Side-chain swaps in a minibinder against methylmalonyl-CoA mutase subunit beta

The target was methylmalonyl-CoA mutase subunit beta.

Target sequence: MRMMEKVIRVLMSKPGADGHWRGAVTVASALRDAGMEVIFGGFQSIPEIVETAIQEDVDVIGISIHSMAHMAYAKELMELLEEKGAKDDFLVLFGGIIPDEDVPKLMELGVAGVYGPGTHTADIVRDIKEKLSEKRAE

Starting binder sequence: SFYEEYKVEVEGYLILPAYTSRGKLVLGLKEPDSEKPVPVLPSYFKELNIEVLEKLLKSLSKFKKVSDQPERAQKYMDSVQKTIDEKKAALAQ

Predicted starting complex, target first:
């Protein structure tokens, strides 16, 4: 009964004030349909995202990107998590419009997964489950 | 679960009162075809226009009268009103 007793908790938020929230909700709905507990924050600053993630005790921080500020957001997010001693507490995922050349750079910062607009939601679900299982097996 | 009679439409989505698995009153967002809503935080209200927010406030006011968690319903109403006030102030510029 191990995994059935520990529901994966996800915060989905967007740090940009661009009005592109619908794609993130589509992903959030797929995660919820797969048995996860998902909270959608809409537009939140990076400090608000970190505070919410800690307060709600989530396993996953999902960041929806529709701007070219993904590197700046990732740097700020990972730095703030480290400052609070929480970097290892969360699986950090980025989704949206992200240039292929920046994916390795995001991974170097500690982002665990990057998903483009055409990524199937079932693949995102599977990837979250796999990555969290690996993280917890240590 | 969730309360469809208090739903408010947003660009093909529905906002309505719902409960988490732990029984906590939240606002949920769902597509009409989705089986269950996704809980939203008050920060999501910044994505909505004033007309939708005013409808949501009226719906929450009605829901509060029958809710088993009226203090939580009031906190959501306060957040909706705060967002309305901020958007109206921005339009007055």
């Amino acid at each position: 009964m191990r995994m059935m007793e520990k529901v994966i908790r996800v915060l989905m938020s967007k740090p940009g004030a661009d009005g592109h929230w619908r794609g993130a909700v589509t992903v959030a709905s797929a995660l919820r349909d797969a048995g996860m507990e998902v909270i959608f924050g809409g537009f939140q600053s990076i400090p608000e995202i970190v505070e919410t993630a800690i307060q709600e005790d989530v396993d996953v921080i999902g960041i929806s990107i529709h701007s070219m500020a993904h590197m700046a957001y990732a740097k700020e997010l990972m730095e703030l998590l480290e400052e609070k001693g929480a970097k290892d507490d969360f699986l950090v995922l980025f989704g949206g419009i992200i240039p292929d050349e920046d994916v390795p750079k995001l991974m170097e910062l500690g982002v665990a997964g990057v998903y483009g607009p055409g990524t199937h939601t079932a693949d995102i679900v599977r990837d979250i489950k796999e990555k969290l299982s690996e993280k917890r097996a240590e | 679960s969730f309360y469809e009679e208090y739903k408010v439409e947003v660009e093909g989505y529905l906002i309505l009162p719902a409960y988490t698995s732990r029984g906590k009153l939240v606002l949920g967002l769902k597509e009409p075809d989705s089986e269950k809503p996704v809980p939203v935080l008050p920060s999501y209200f910044k994505e909505l226009n004033i007309e939708v927010l005013e409808k949501l406030l009226k719906s929450l006011s009605k829901f509060k009268k029958v809710s088993d968690q009226p203090e939580r319903a009031q906190k959501y109403m306060d957040s909706v009103q705060k967002t309305i006030d901020e958007k109206k102030a921005a339009l007055a510029q």

Every structure and binding outcome described here was predicted by computation, and none was measured.

Round 1 changed the starting binder, the first template, by swapping glutamate 11 to tryptophan, leucine 29 to isoleucine and serine 43 to asparagine. Predicted binding was far weaker. In the template, Glu11 formed a salt bridge with target Arg22, Leu29 lay against target Trp21 and Val25, and Ser43 hydrogen-bonded to the backbone of target Gly41. The variant could not be placed reliably, and no single swap could be blamed.

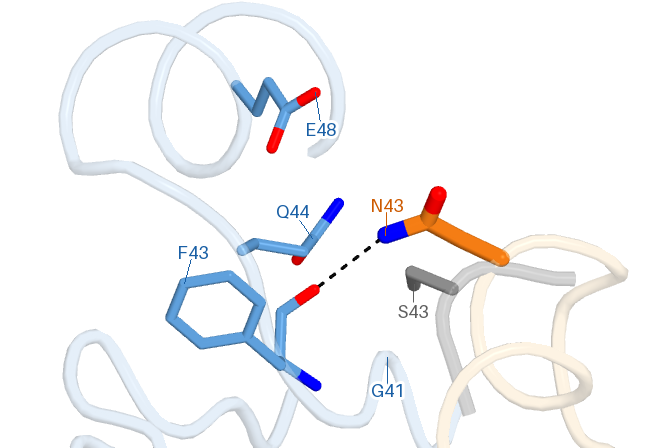
Serine 43 (gray) to asparagine (orange), with target Gly41, Phe43, Gln44 and Glu48 (blue). Here and below, any dashes link polar atoms that lie close in one sampled model; only those that persist from model to model count as bonds in the text.

Round 2 swapped lysine 36 to aspartate, proline 37 to tyrosine and lysine 46 to asparagine. The calculation strongly disfavored the set. Binder Lys36 and Pro37 had hydrogen-bonded to target Arg32 through their backbones, while binder Lys46 had rested on target Phe43 and bonded to its backbone. The new arrangement was too uncertain to interpret.

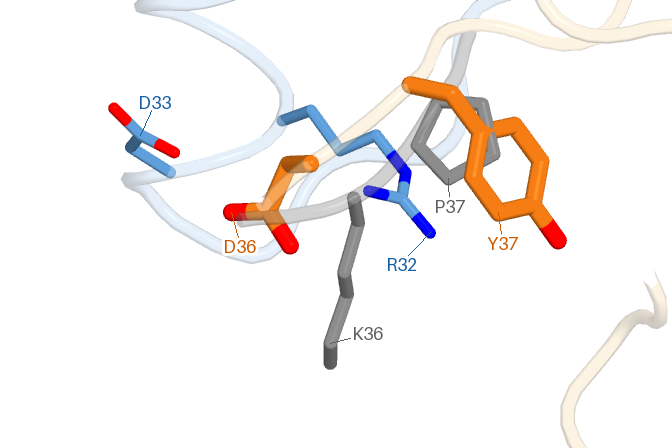
Lysine 36 to aspartate and proline 37 to tyrosine, beside target Arg32 and Asp33.

Round 3, valine 38 to tryptophan, proline 39 to asparagine and serine 43 to glutamine, was computed to be unfavorable. Binder Val38 had nestled among target Ala28, Ser29, Arg32 and Val38. Tryptophan may have been too bulky there, though no dependable complex emerged to check this.

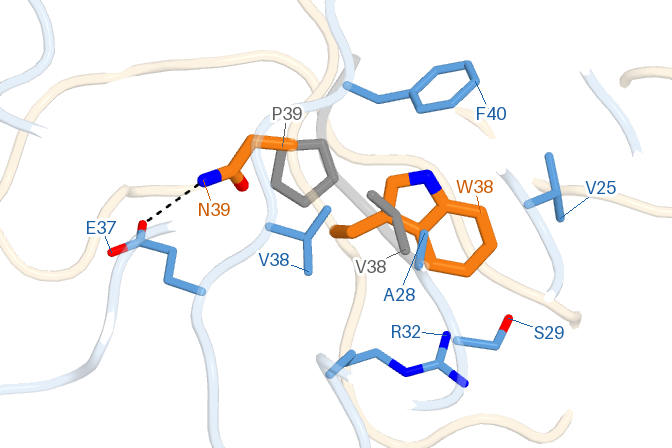
Valine 38 to tryptophan and proline 39 to asparagine, near target Ala28, Arg32, Val38 and Phe40.

Round 4 swapped only glutamate 11 to tyrosine, which made the design far less likely to bind, by the model. The binder's placement became uncertain, plausibly because a neutral ring could not replace the salt bridge to target Arg22.

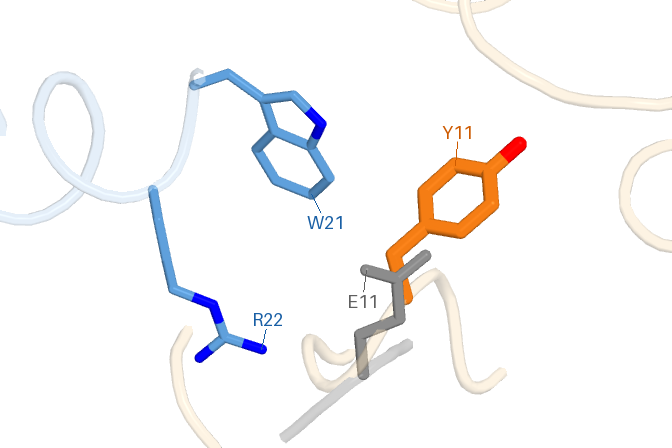
Glutamate 11 to tyrosine, with target Trp21 and Arg22.

Round 5 combined glutamate 11 to leucine, tyrosine 13 to phenylalanine and leucine 29 to phenylalanine. This was predicted to diminish binding greatly. Binder Tyr13, which had touched target Trp21, Arg22 and Val25, lost its hydroxyl, and position 29 grew larger. Their new contacts could not be trusted, and losing the acid at position 11 may have been enough by itself.

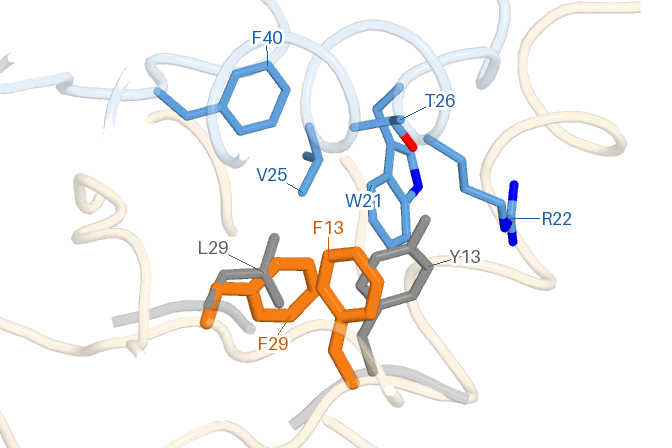
Tyrosine 13 and leucine 29 to phenylalanine, overlaid on the template's pose near target Trp21, Arg22, Val25 and Phe40.

Round 6 tried glutamate 11 to methionine, and predicted binding was much weaker. No clear binding mode was found, suggesting that a flexible hydrophobic chain was no substitute for a charge opposite target Arg22.

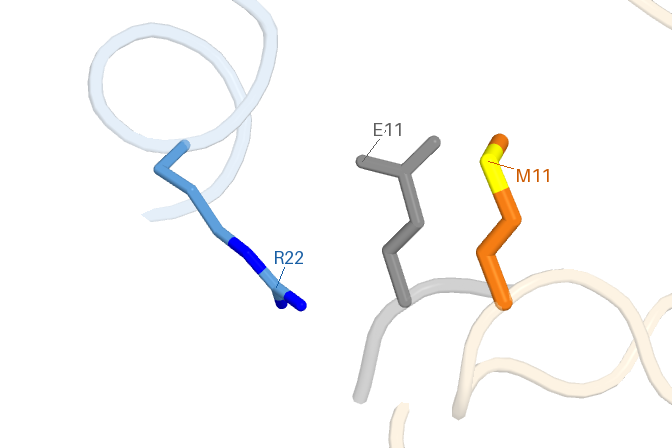
Glutamate 11 to methionine, beside target Arg22.

Round 7 tried glutamate 11 to glutamine. It was computed to be highly unfavorable, and the binder's position was again unresolved. Glutamine has nearly the shape of glutamate and can hydrogen-bond, so this was the best evidence that the negative charge itself mattered.

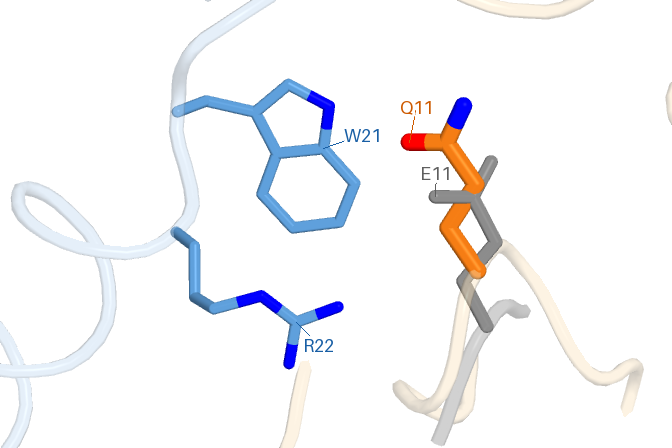
Glutamate 11 to glutamine, with target Trp21 and Arg22.

Round 8 swapped proline 39 to isoleucine. It was predicted to boost binding greatly, and the variant became the template. The proline, in a binder strand, had shared a backbone hydrogen bond with target Phe40. Isoleucine kept it, added a backbone bond to target Val38, and leaned on target Glu37 and Ile39. Proline lacks a backbone NH, so supplying one probably extended the pairing of the two strands. The backbone of binder Ser21 also gained a bond to target Glu37.

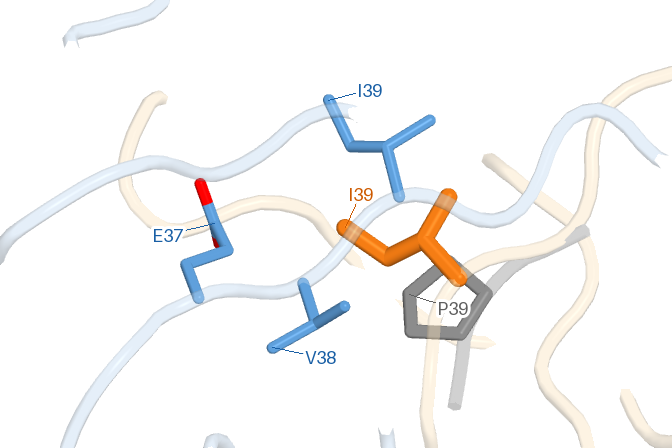
Proline 39 to isoleucine, alongside target Glu37, Val38 and Ile39.

Round 9 brought arginine 22 to glutamine, serine 43 to tryptophan and glutamate 47 to valine. By the model, this variant was much less likely to bind than the new template. Two salt bridges disappeared, from binder Arg22 to target Asp57 and from binder Glu47 to target Lys14. The valine found no lasting partner, and the tryptophan only grazed target Gln55, giving up serine's bond to target Gly41. Any of these losses could have contributed.

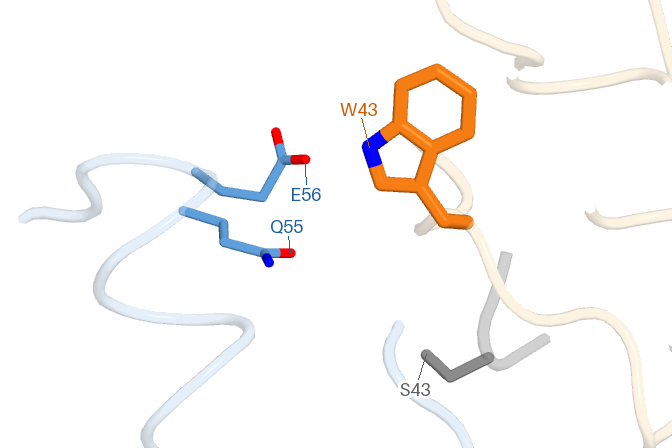
Serine 43 to tryptophan near target Gln55 and Glu56, with the old binder overlaid on the new pose.

Round 10 swapped valine 8 to isoleucine, valine 40 to isoleucine and glutamate 47 to phenylalanine, and was disfavored by the calculation. Binder position 8 stayed out of steady contact, while position 40 loosened against target Phe40. The new ring at 47 met target Trp21, Gly42 and Phe43, but this packing may not have repaid the lost salt bridge to target Lys14.

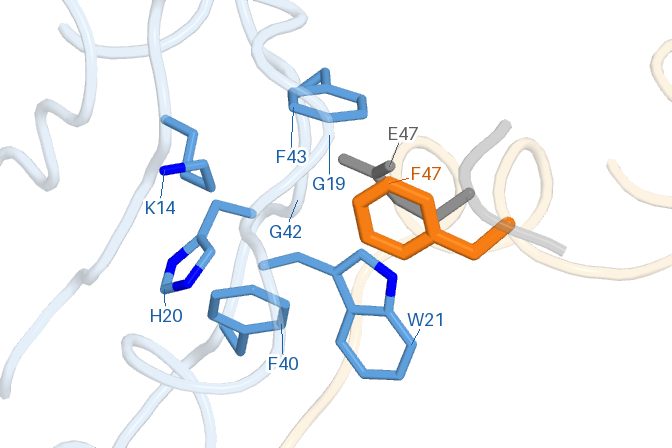
Glutamate 47 to phenylalanine, among target Lys14, Trp21, Gly42 and Phe43.

Round 11, threonine 20 to aspartate, was computed to be favorable and was carried into the template. Threonine had only brushed target Glu37. Aspartate put a negative charge near target Glu37 and Glu56, which would ordinarily repel it, so the contacts did not explain the gain.

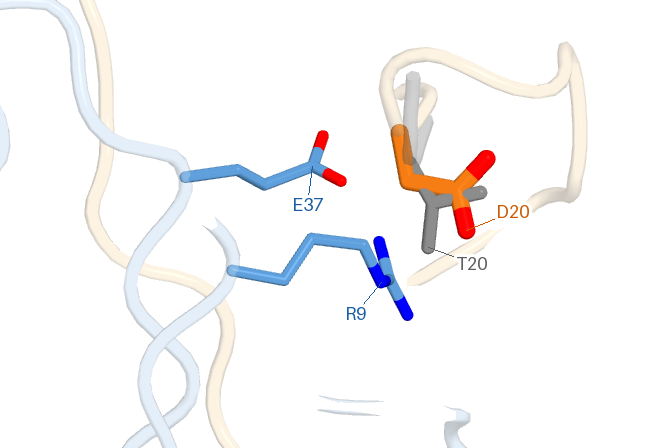
Threonine 20 to aspartate, near target Arg9 and Glu37.

Round 12 swapped glutamate 11 to lysine, serine 34 to glutamine and lysine 46 to tyrosine. Predicted binding was far weaker. Binder Lys11 and Tyr46 held no stable contacts, and Gln34 lacked serine's hydrogen bond to target Arg32. Reversing the charge opposite target Arg22 was a likely cause, given the earlier single swaps, but it was not tested alone.

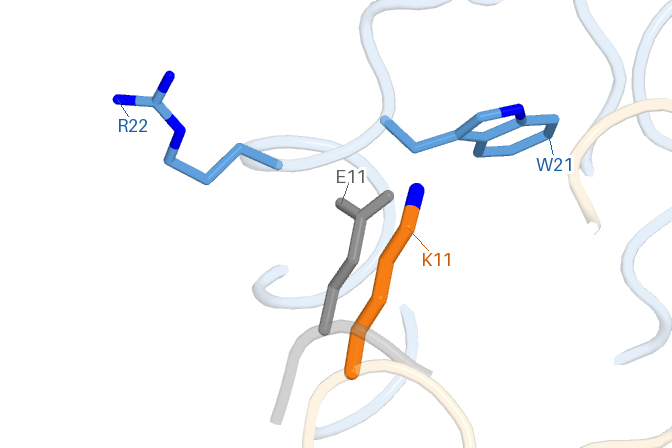
Glutamate 11 to lysine, with target Trp21 and Arg22.

Round 13 joined serine 21 to threonine, proline 37 to aspartate and valine 40 to phenylalanine, a set strongly disfavored by the calculation. Binder Thr21 preserved the bonds to target Glu37, and position 37 remained peripheral. Phenylalanine at binder position 40, like isoleucine before it, made scant contact with target Phe40, hinting that larger side chains fitted poorly there.

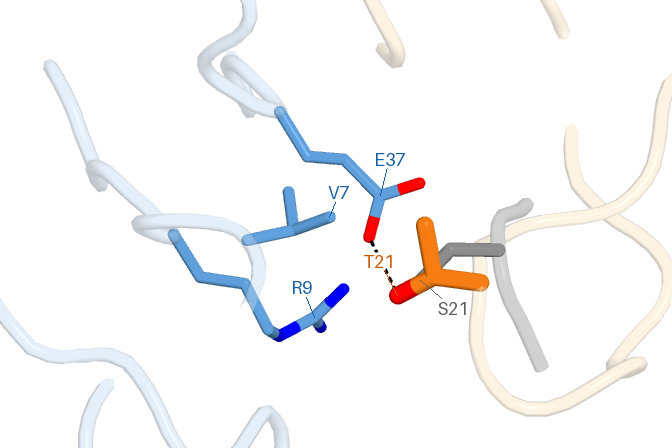
Serine 21 to threonine, near target Val7, Arg9 and Glu37.

Round 14 swapped isoleucine 39 to methionine and was predicted to diminish binding. Methionine kept the same backbone bonds and packing partners, so the contacts offered no explanation. Isoleucine's branched, less flexible side chain may simply have suited a strand better.

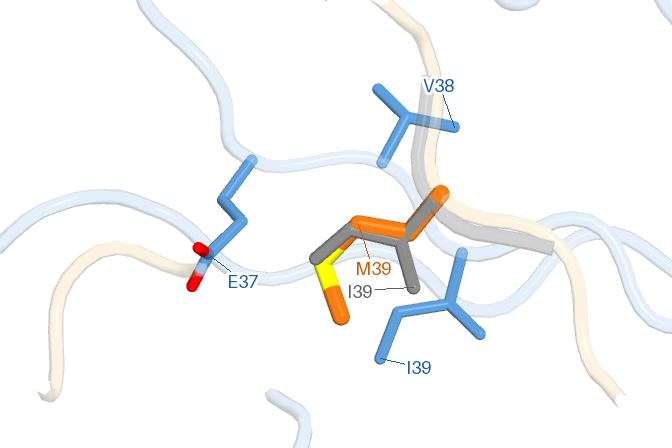
Isoleucine 39 to methionine, alongside target Glu37, Val38 and Ile39.

Round 15 swapped lysine 24 to asparagine, valine 38 to aspartate and tyrosine 44 to phenylalanine. Predicted binding was stronger, and all three entered the template. Binder position 24 gave up its salt bridge to target Glu56, while binder Asp38 formed one with target Arg32 and lay against target Val38 and Phe40. Binder Phe44 retained tyrosine's contacts with target Trp21, Phe40 and Gly41. The new salt bridge was a plausible source of the gain, though no variant isolated it.

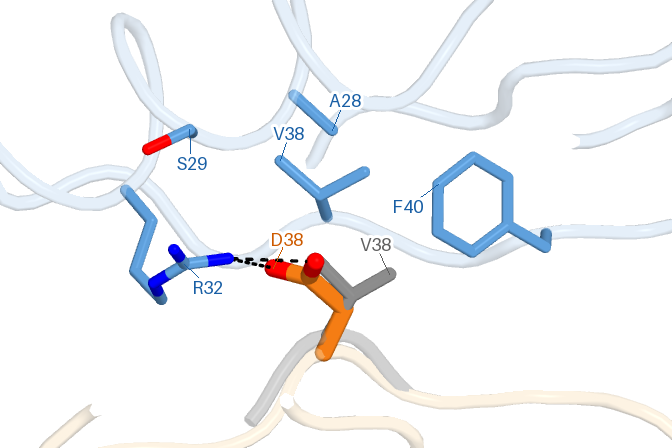
Valine 38 to aspartate, among target Ala28, Ser29, Arg32, Val38 and Phe40.

Round 16 swapped aspartate 20 to histidine, leucine 41 to threonine and phenylalanine 44 to arginine. The result was computed to be very unfavorable, with no trustworthy placement. Binder Leu41 had covered target Ile39, and binder Phe44 had sat against target Trp21 and Phe40. Polar replacements probably suited this hydrophobic surface poorly, although the swap at position 20 may also have counted.

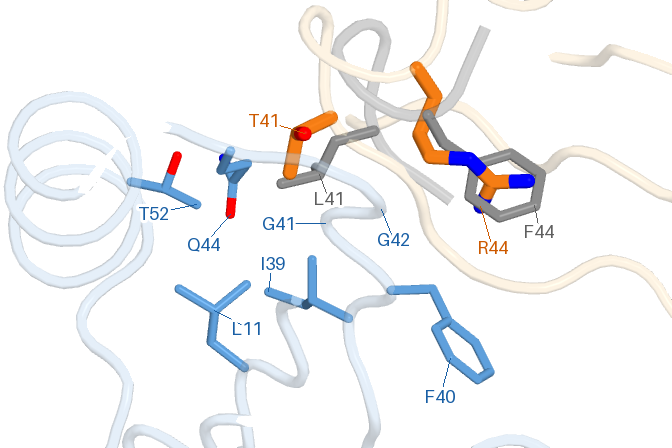
Leucine 41 to threonine and phenylalanine 44 to arginine, near target Leu11, Ile39, Phe40 and Gly41.

The best design was the template from round 15, with far stronger predicted binding than the start. It carried Asp20, Asn24, Asp38, Ile39 and Phe44.

Final binder sequence: SFYEEYKVEVEGYLILPAYDSRGNLVLGLKEPDSEKPDIVLPSFFKELNIEVLEKLLKSLSKFKKVSDQPERAQKYMDSVQKTIDEKKAALAQ

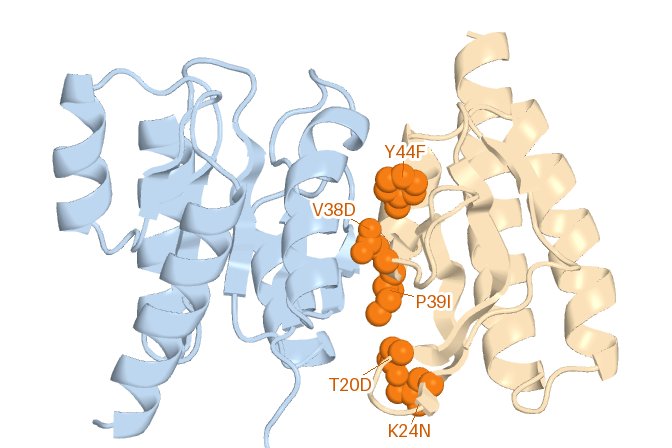
The final complex, with the target pale blue, the binder pale orange and side chains that differ from the start as orange spheres.

The predictions favored a binder strand paired with the target backbone at Val38 and Phe40. Along that strand, they preferred isoleucine to proline or methionine at position 39, and the best design kept a compact valine at 40 and a hydrophobic leucine at 41. Binder Tyr13, Leu29 and Phe44 supplied aromatic and aliphatic cover for target Trp21.

They also favored acids facing the target's basic residues. The case was clearest for binder Glu11 opposite target Arg22, and rested on combined swaps for binder Glu47 opposite target Lys14 and binder Asp38 opposite target Arg32. Binder Asp20 was favored for reasons that remained unclear. The main things to avoid, by the model, were losing the negative charge at position 11 and placing proline at 39, followed less certainly by bulky residues at 38, 40 or 43 and a polar residue at 41 or a charged one at 44.